The target is a mannose-6-phosphate isomerase type II C-terminal domain-containing protein from Actinomycetota.

Target sequence: MTLAVGPQAQFSPGTVQPKPWGDERIYADGEHGYVGKILSVRAGHALSLQYHVDKDETIVVISGDGLIEHGPTAGLLVPHALRPGDVVHLPPTVLHRITAVSDLVLAEASTALPGWQDDVVRLQDRYGRDGTTHP

Starting nanobody, numbered sequentially: ELQLVESGGGLVQAGGSLTVSCAASGRTSDILFMGWSRQAPGKERELVAGIFSNGRLIYADTVKGRFTISRDNAKNTLYLQMNSLKPEDTAMYYCAALALAGDDLTDWYWGQGTQVTVSG

Predicted complex (target, then binder):
């Protein structure tokens, strides 16, 4: 008698990437065609003002309160308050910056195109990462 | 440049009420969020209540039902009405604003704080 070997569930804790504003947990790393992340942003901190060349992403607020600035250029940013349950679709090239008012937890689903790990163009950053892809 | 000046702190007995105010002056048209944070000795600063430019209010769980935030847009003044005060509410209360800086980046602006002391 031979047991069949086929697809099986695979378990992991994911990968936690420290960030100057908190951390991100990468729970889907693109191996299966999609990227999934949980971003934890400490109160008063902000992500960089950035866009992605190819990455298409959708973000949902899990908990906390924040603000997203978004627009086509730095001179045309529009603010939008974020609260739990809010969903934001960020197509490629849309400038955005997210600021945590209270401790903010976001979930991201995004495209897993080649080079997605470095697909960020930072225009302004509180932590000295301007013009880099550094984590 | 945006400036924030708090007033109205003081000593109050437990169960009492107090209103603190924050007057904003200078570049006030670019304020996206205003609120109150507090810091007790040896503790981290805690957001207590705030109001976004679209009118949405937020409150910390520890003050819901007891504190009320409001804004008088004509006077550029933020108010925090504190009722049913407890000794645990003793702290320096800071007005904070998230506003556009001169380079079109947002930044936090802070007042000097006003002391609230709840005795008894």
């Amino acid at each position: 008698m031979t047991l069949a070997v086929g697809p099986q569930a695979q378990f992991s804790p994911g990968t936690v990437q420290p960030k100057p504003w908190g951390d991100e947990r990468i729970y889907a790393d693109g191996e299966h065609g999609y990227v999934g992340k949980i971003l934890s942003v400490r109160a008063g901190h902000a992500l960089s003002l950035q866009y992605h060349v190819d990455k298409d992403e959708t973000i949902v607020v899990i908990s906390g309160d924040g603000l997203i600035e978004h627009g086509p250029t730095a001179g045309l940013l529009v603010p939008h308050a974020l609260r739990p349950g809010d969903v934001v679709h960020l197509p490629p090239t849309v400038l955005h910056r997210i600021t945590a008012v209270s401790d903010l937890v976001l979930a991201e689903a995004s495209t897993a195109l080649p080079g997605w790990q470095d697909d960020v163009v930072r225009l302004q950053d509180r932590y000295g990462r301007d013009g880099t892809t550094h984590p | 440049e945006l400036q924030l000046v708090e007033s109205g702190g003081g000593l109050v007995q437990a169960g009492g009420s107090l209103t603190v105010s924050c007057a904003a002056s200078g570049r006030t048209s670019d304020i996206l969020f205003m609120g109150w944070s507090r810091q007790a000795p040896g503790k981290e600063r805690e957001l207590v209540a705030g109001i976004f430019s679209n009118g949405r209010l937020i409150y910390a769980d520890t003050v819901k039902g007891r504190f009320t935030i409001s804004r008088d847009n004509a006077k550029n003044t933020l108010y925090l009405q504190m009722n049913s005060l407890k000794p645990e509410d003793t702290a320096m209360y800071y007005c904070a604003a998230l506003a556009l800086a001169g380079d079109d980046l947002t930044d936090w602006y802070w007042g000097q704080g006003t002391q609230v002391t709840v005795s008894g």

All structures and binding effects here come from computation, not measurement.

The binder bearing N to E at position 54 and L to Y at position 105 is predicted to outperform the starting design. In CDR2, position 54 only grazes target A81 either way. In CDR3, Y105 brushes target R97 and Q124, where leucine packed. Binder T106 stops packing against target E69, while F52 gains contact with target G66. These shifts don't clearly explain the gain. Both mutations carry forward.

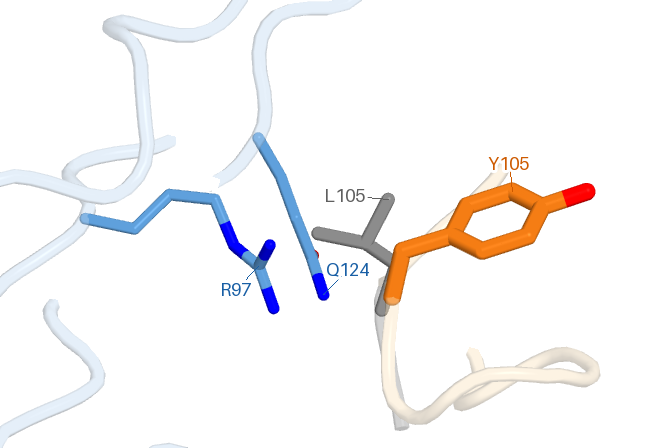
L to Y at position 105 beside target R97 and Q124, with the old side chain gray, the new one orange and target residues blue. Throughout, dashed lines are the polar contacts of just the one model drawn; a bond that most other predictions lack is treated as absent in the text.

For this binder, F to A at position 52 with T to Y at position 106 greatly hinders predicted binding. F52 covered target G66, L67, A81 and V101, and T106 hydrogen-bonded to target E69 and R97. The mutant has no reliable bound structure, but alanine plausibly leaves that hydrophobic patch bare, and tyrosine may be too bulky.

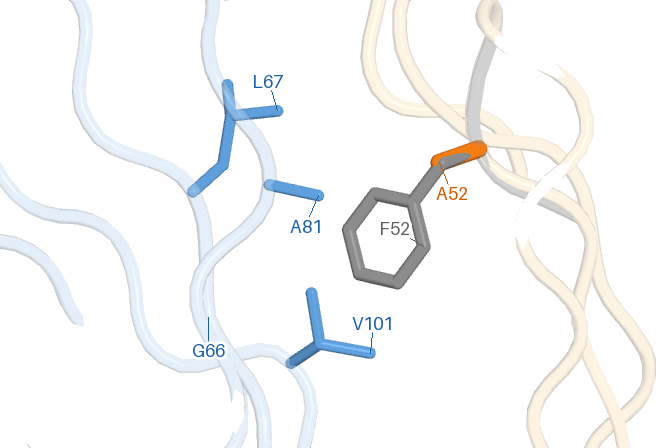
F to A at position 52, overlaid on the earlier pose, with target G66, L67, A81 and V101.

Bottom line on D to S at position 30, A to V at position 101 and G to S at position 102: poorer predicted binding. None of these binder positions steadily touches the target, before or after. T106 does lose its hydrogen bond to target R97, so the two CDR3 mutations may reshape the loop.

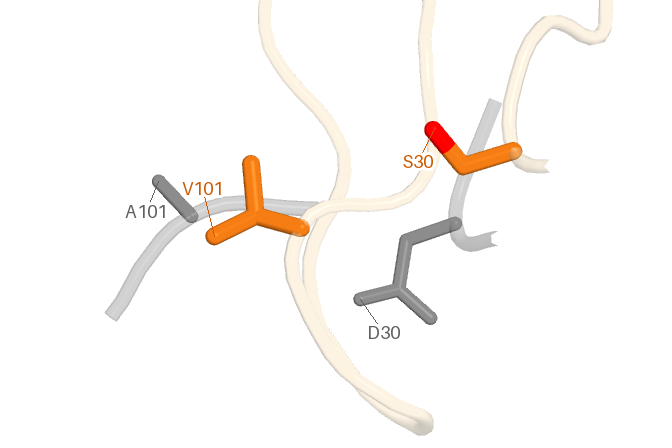
D to S at position 30 and A to V at position 101, with no target residue close enough to draw.

With F to I at position 33 and F to R at position 52, the binder is expected to bind far less strongly. Both rings, from CDR1 and CDR2, rested on target V101, and the mutant cannot be placed with confidence. Arginine would bring a charge onto a largely nonpolar surface, which is probably costly.

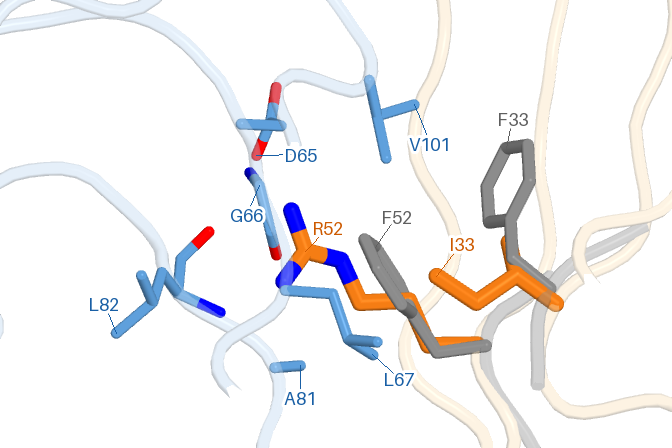
F to R at position 52 and F to I at position 33, overlaid on the earlier pose near target L67, A81 and V101.

F to Y at position 33 plus I to W at position 58 probably impairs binding severely, going by the prediction. F33 lay against target V101 and I58 against target D65. No dependable pose emerges, perhaps because the added hydroxyl or the much larger tryptophan fits badly.

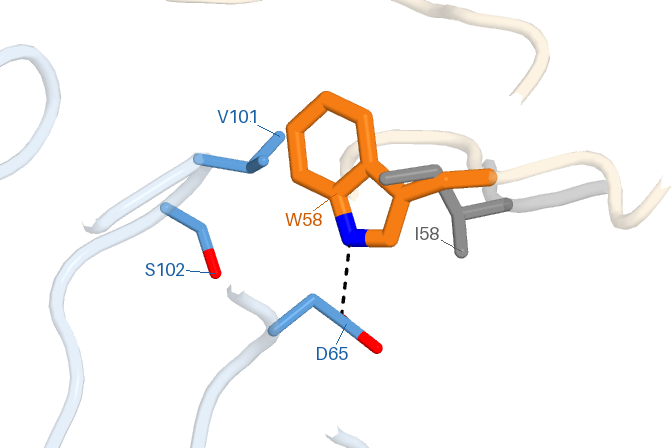
I to W at position 58, with target D65, V101 and S102.

When F to T at position 52 and W to Y at position 108 are applied, modelled binding weakens sharply. W108, in CDR3, hydrogen-bonded to the backbone of target G44 and packed against G44 and V101. The new arrangement is uncertain, but shrinking both aromatic residues around target V101 likely sacrifices buried surface.

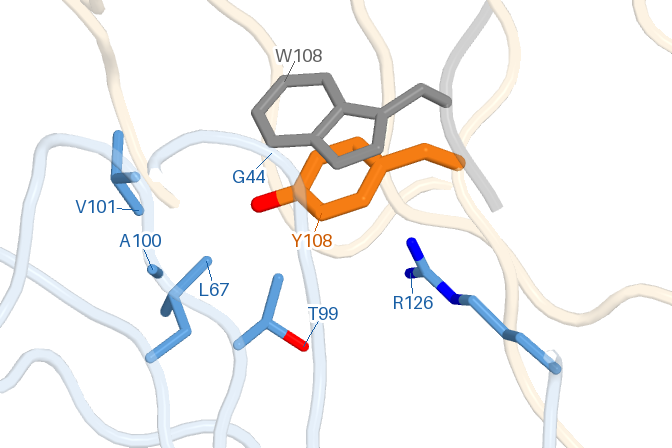
W to Y at position 108, with target G44, T99 and V101.

The mutant carrying L to N at position 98 and D to S at position 104 is predicted to fall far below the best design so far. L98 sat against target T99, while D104 skimmed target A74, G75, R97 and Q124. With no trustworthy pose, the loss of leucine's nonpolar contact is only a possible cause.

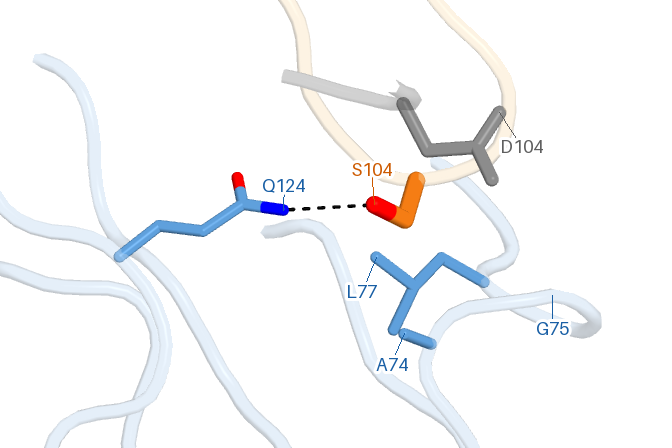
D to S at position 104, with target A74, G75, L77 and Q124.

Here, F to Y at position 33 with E to F at position 54 strongly hinders computed binding. Y33 still meets target V101, and F54 rests on target A81, which glutamate hardly reached, so the contacts don't explain the drop. Both mutants containing Y33 fare badly, which casts suspicion on the hydroxyl without isolating it.

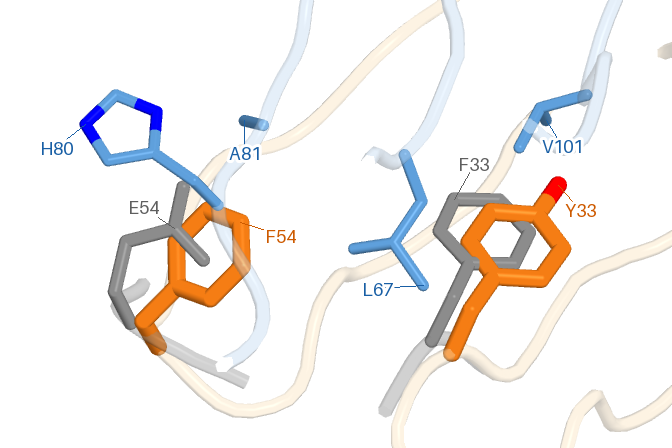
E to F at position 54 and F to Y at position 33, with target L67, H80, A81 and V101.

The verdict on L to R at position 32, E to Q at position 54, R to K at position 56 and Y to K at position 105: much poorer predicted binding. L32 contacted target L67 and P79, while R56 formed a salt bridge with target D65 and a hydrogen bond to the target's L82 backbone. The mutant's placement is unresolved. A charge at position 32 may suit its hydrophobic partners poorly, and lysine may not reproduce R56's bonds.

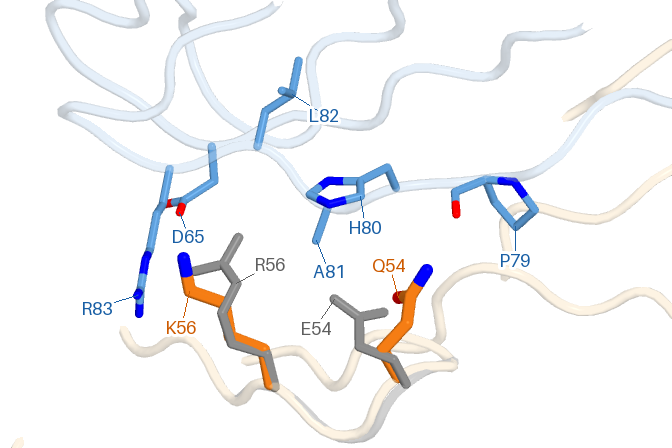
R to K at position 56 and E to Q at position 54, overlaid on the earlier pose near target D65, A81, L82 and R83.

Given I to A at position 58, L to Y at position 100, Y to H at position 105 and T to V at position 106, the binder is expected to bind more strongly. L100 scarcely reached target E69, whereas Y100 packs against it and forms a hydrogen bond, a natural pairing of hydroxyl and carboxylate. V106 trades threonine's hydrogen bonds for packing against target R97. A58 and H105 only brush target D65 and Q124, respectively.

Elsewhere, binder E54 now lies against target A81 and hydrogen-bonds to its backbone, and framework L47 gains contact with target S102. Y100 is an appealing explanation, but no mutant isolates it. All four mutations are kept.

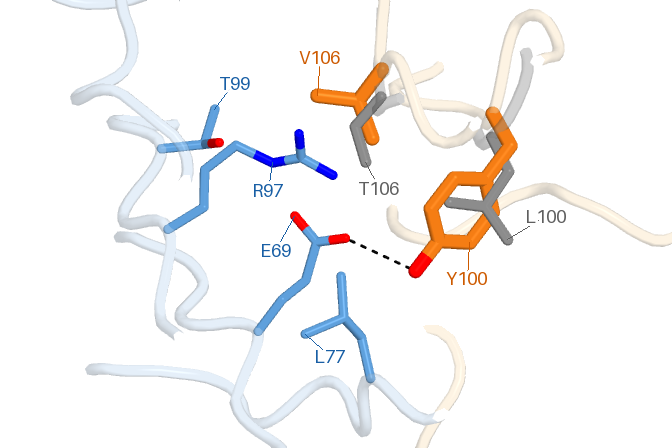
T to V at position 106 and L to Y at position 100, with target E69, L77, R97 and T99.

F to E at position 33, F to L at position 52 and R to Q at position 56 are together predicted to impair binding heavily. In the best design so far, R56 makes its salt bridge with target D86, which neutral glutamine cannot do. Both rings on target V101 also disappear, one replaced by a charge, which may be why no convincing complex forms.

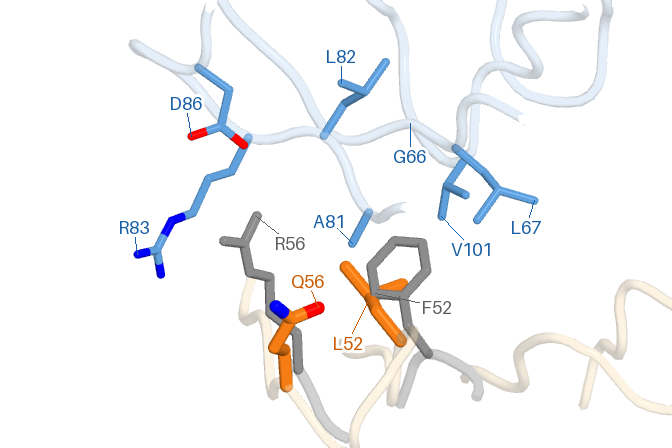
F to L at position 52 and R to Q at position 56, overlaid on the earlier pose near target L67, A81, D86 and V101.

Once F to T at position 52, R to E at position 56 and D to S at position 104 are applied, predicted binding weakens greatly. D104 had been touching target A74, with a backbone hydrogen bond to target R97. The mutant's pose is unreliable, but E56 could repel target D86, and threonine probably covers little of F52's patch.

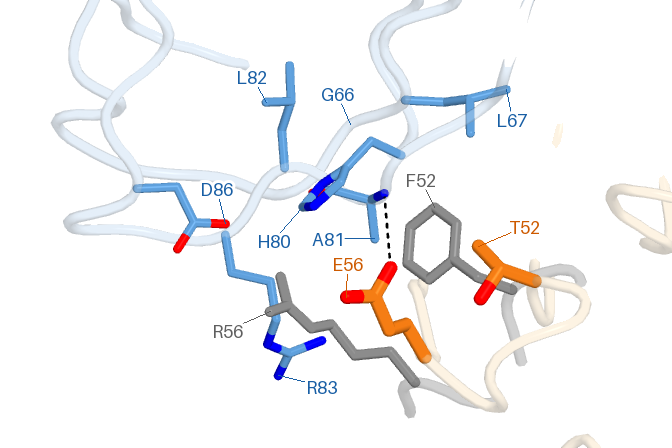
R to E at position 56 and F to T at position 52, with target L67, A81, R83 and D86.

The binder bearing L to Y at position 32, F to L at position 33 and V to L at position 106 is computed to underperform the best design so far by a wide margin. The old side chains met target L67, P79, V101 and R97, and the new ones cannot be confidently located. Since all remain fairly hydrophobic, shape may matter as much as greasiness.

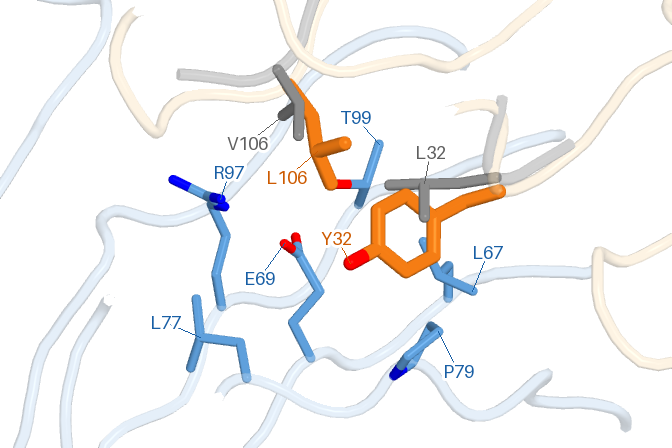
V to L at position 106 and L to Y at position 32, overlaid on the earlier pose near target L67, P79 and R97.

For this binder, combining L to V at position 32, R to L at position 56, Y to N at position 100 and W to Q at position 108 badly hinders predicted binding. The salt bridge to target D86 goes, along with the rings against target E69 and G44. No clear pose remains, and the blame cannot be apportioned.

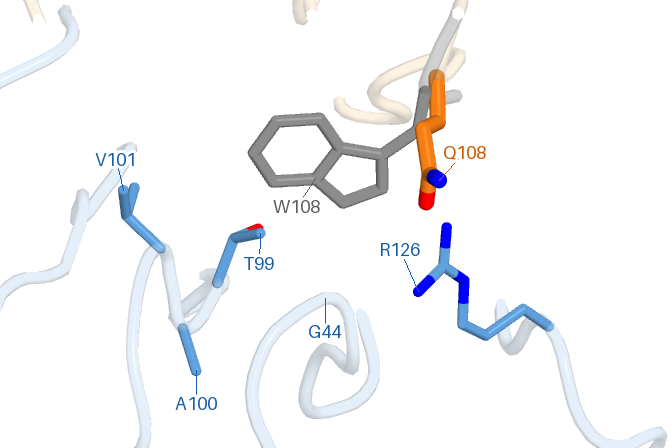
W to Q at position 108, overlaid on the earlier pose near target G44, T99 and V101.

Bottom line on D to S at position 30, A to I at position 58 and V to T at position 106: improved predicted binding. I58 restores the packing against target D65 that alanine mostly lost. Position 30 still has no steady contact, and T106 only skims target E69, R97 and R126, where valine packed against R97. Binder L47 and E54 stop packing against target S102 and A81, and binder D103 loses a backbone hydrogen bond to target Q124. Isoleucine may outweigh those losses, though the contacts don't settle it. All three mutations stay.

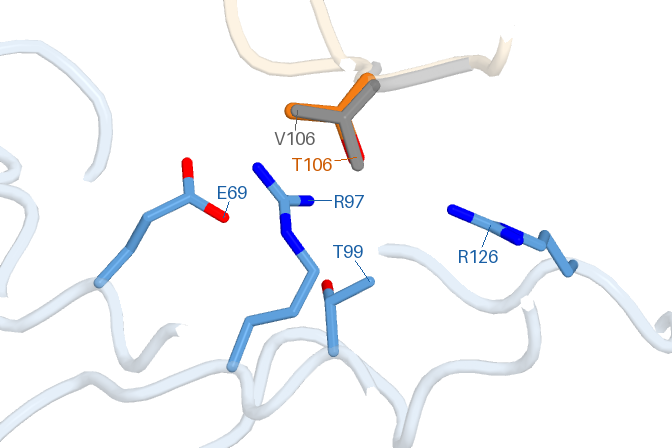
V to T at position 106, with target E69, R97, T99 and R126.

If the binder takes L to Y at position 32, I to F at position 58, L to R at position 98 and H to F at position 105, it is expected to bind far less strongly. The replaced residues packed against target L67, P79, D65, T99 and Q124. No credible pose results. Every replacement is larger, so crowding is plausible, as is a penalty for burying R98's charge.

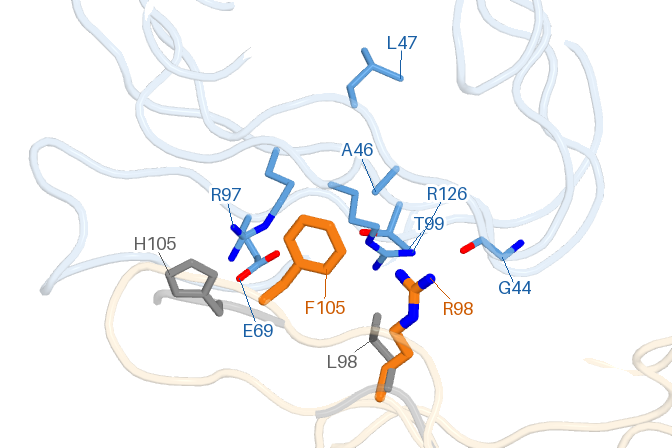
H to F at position 105 and L to R at position 98, overlaid on the earlier pose near target E69, R97, T99 and R126.

The best design overall differs from the start by S30, E54, Y100 and H105. It is predicted to bind far better, with a confidently modelled interface.

Its sequence: ELQLVESGGGLVQAGGSLTVSCAASGRTSSILFMGWSRQAPGKERELVAGIFSEGRLIYADTVKGRFTISRDNAKNTLYLQMNSLKPEDTAMYYCAALAYAGDDHTDWYWGQGTQVTVSG

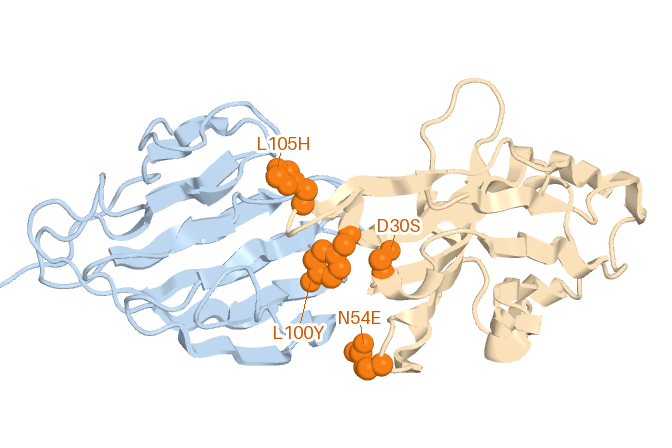
The whole final complex, with the target pale blue, the binder pale orange and side chains that differ from the start as orange spheres.

The predictions favor a binder that covers the target's nonpolar surface with well-fitted hydrophobic side chains: F52 over target G66, L67, A81 and V101, F33 and L47 on target V101, L32 on target L67 and P79, and L98 on target T99. Every mutant altering binder position 32, 33, 52, 56, 98 or 108 ranks far worse, though always with other mutations present.

Around that core, they favor an arginine at 56 to pair with target D86, a tyrosine at 100 to hydrogen-bond to target E69, and a tryptophan at 108 to reach the target's G44 backbone. Binder E54, I58, D104 and H105 add contacts with target A81, D65, A74 and Q124, respectively. There is some latitude at positions 58 and 106, where improved designs contain alanine or isoleucine at the former and valine or threonine at the latter.

The predictions argue against shrinking the aromatic anchors, putting charges on the hydrophobic patch, replacing R56, or adding bulk at positions 32, 58 and 106.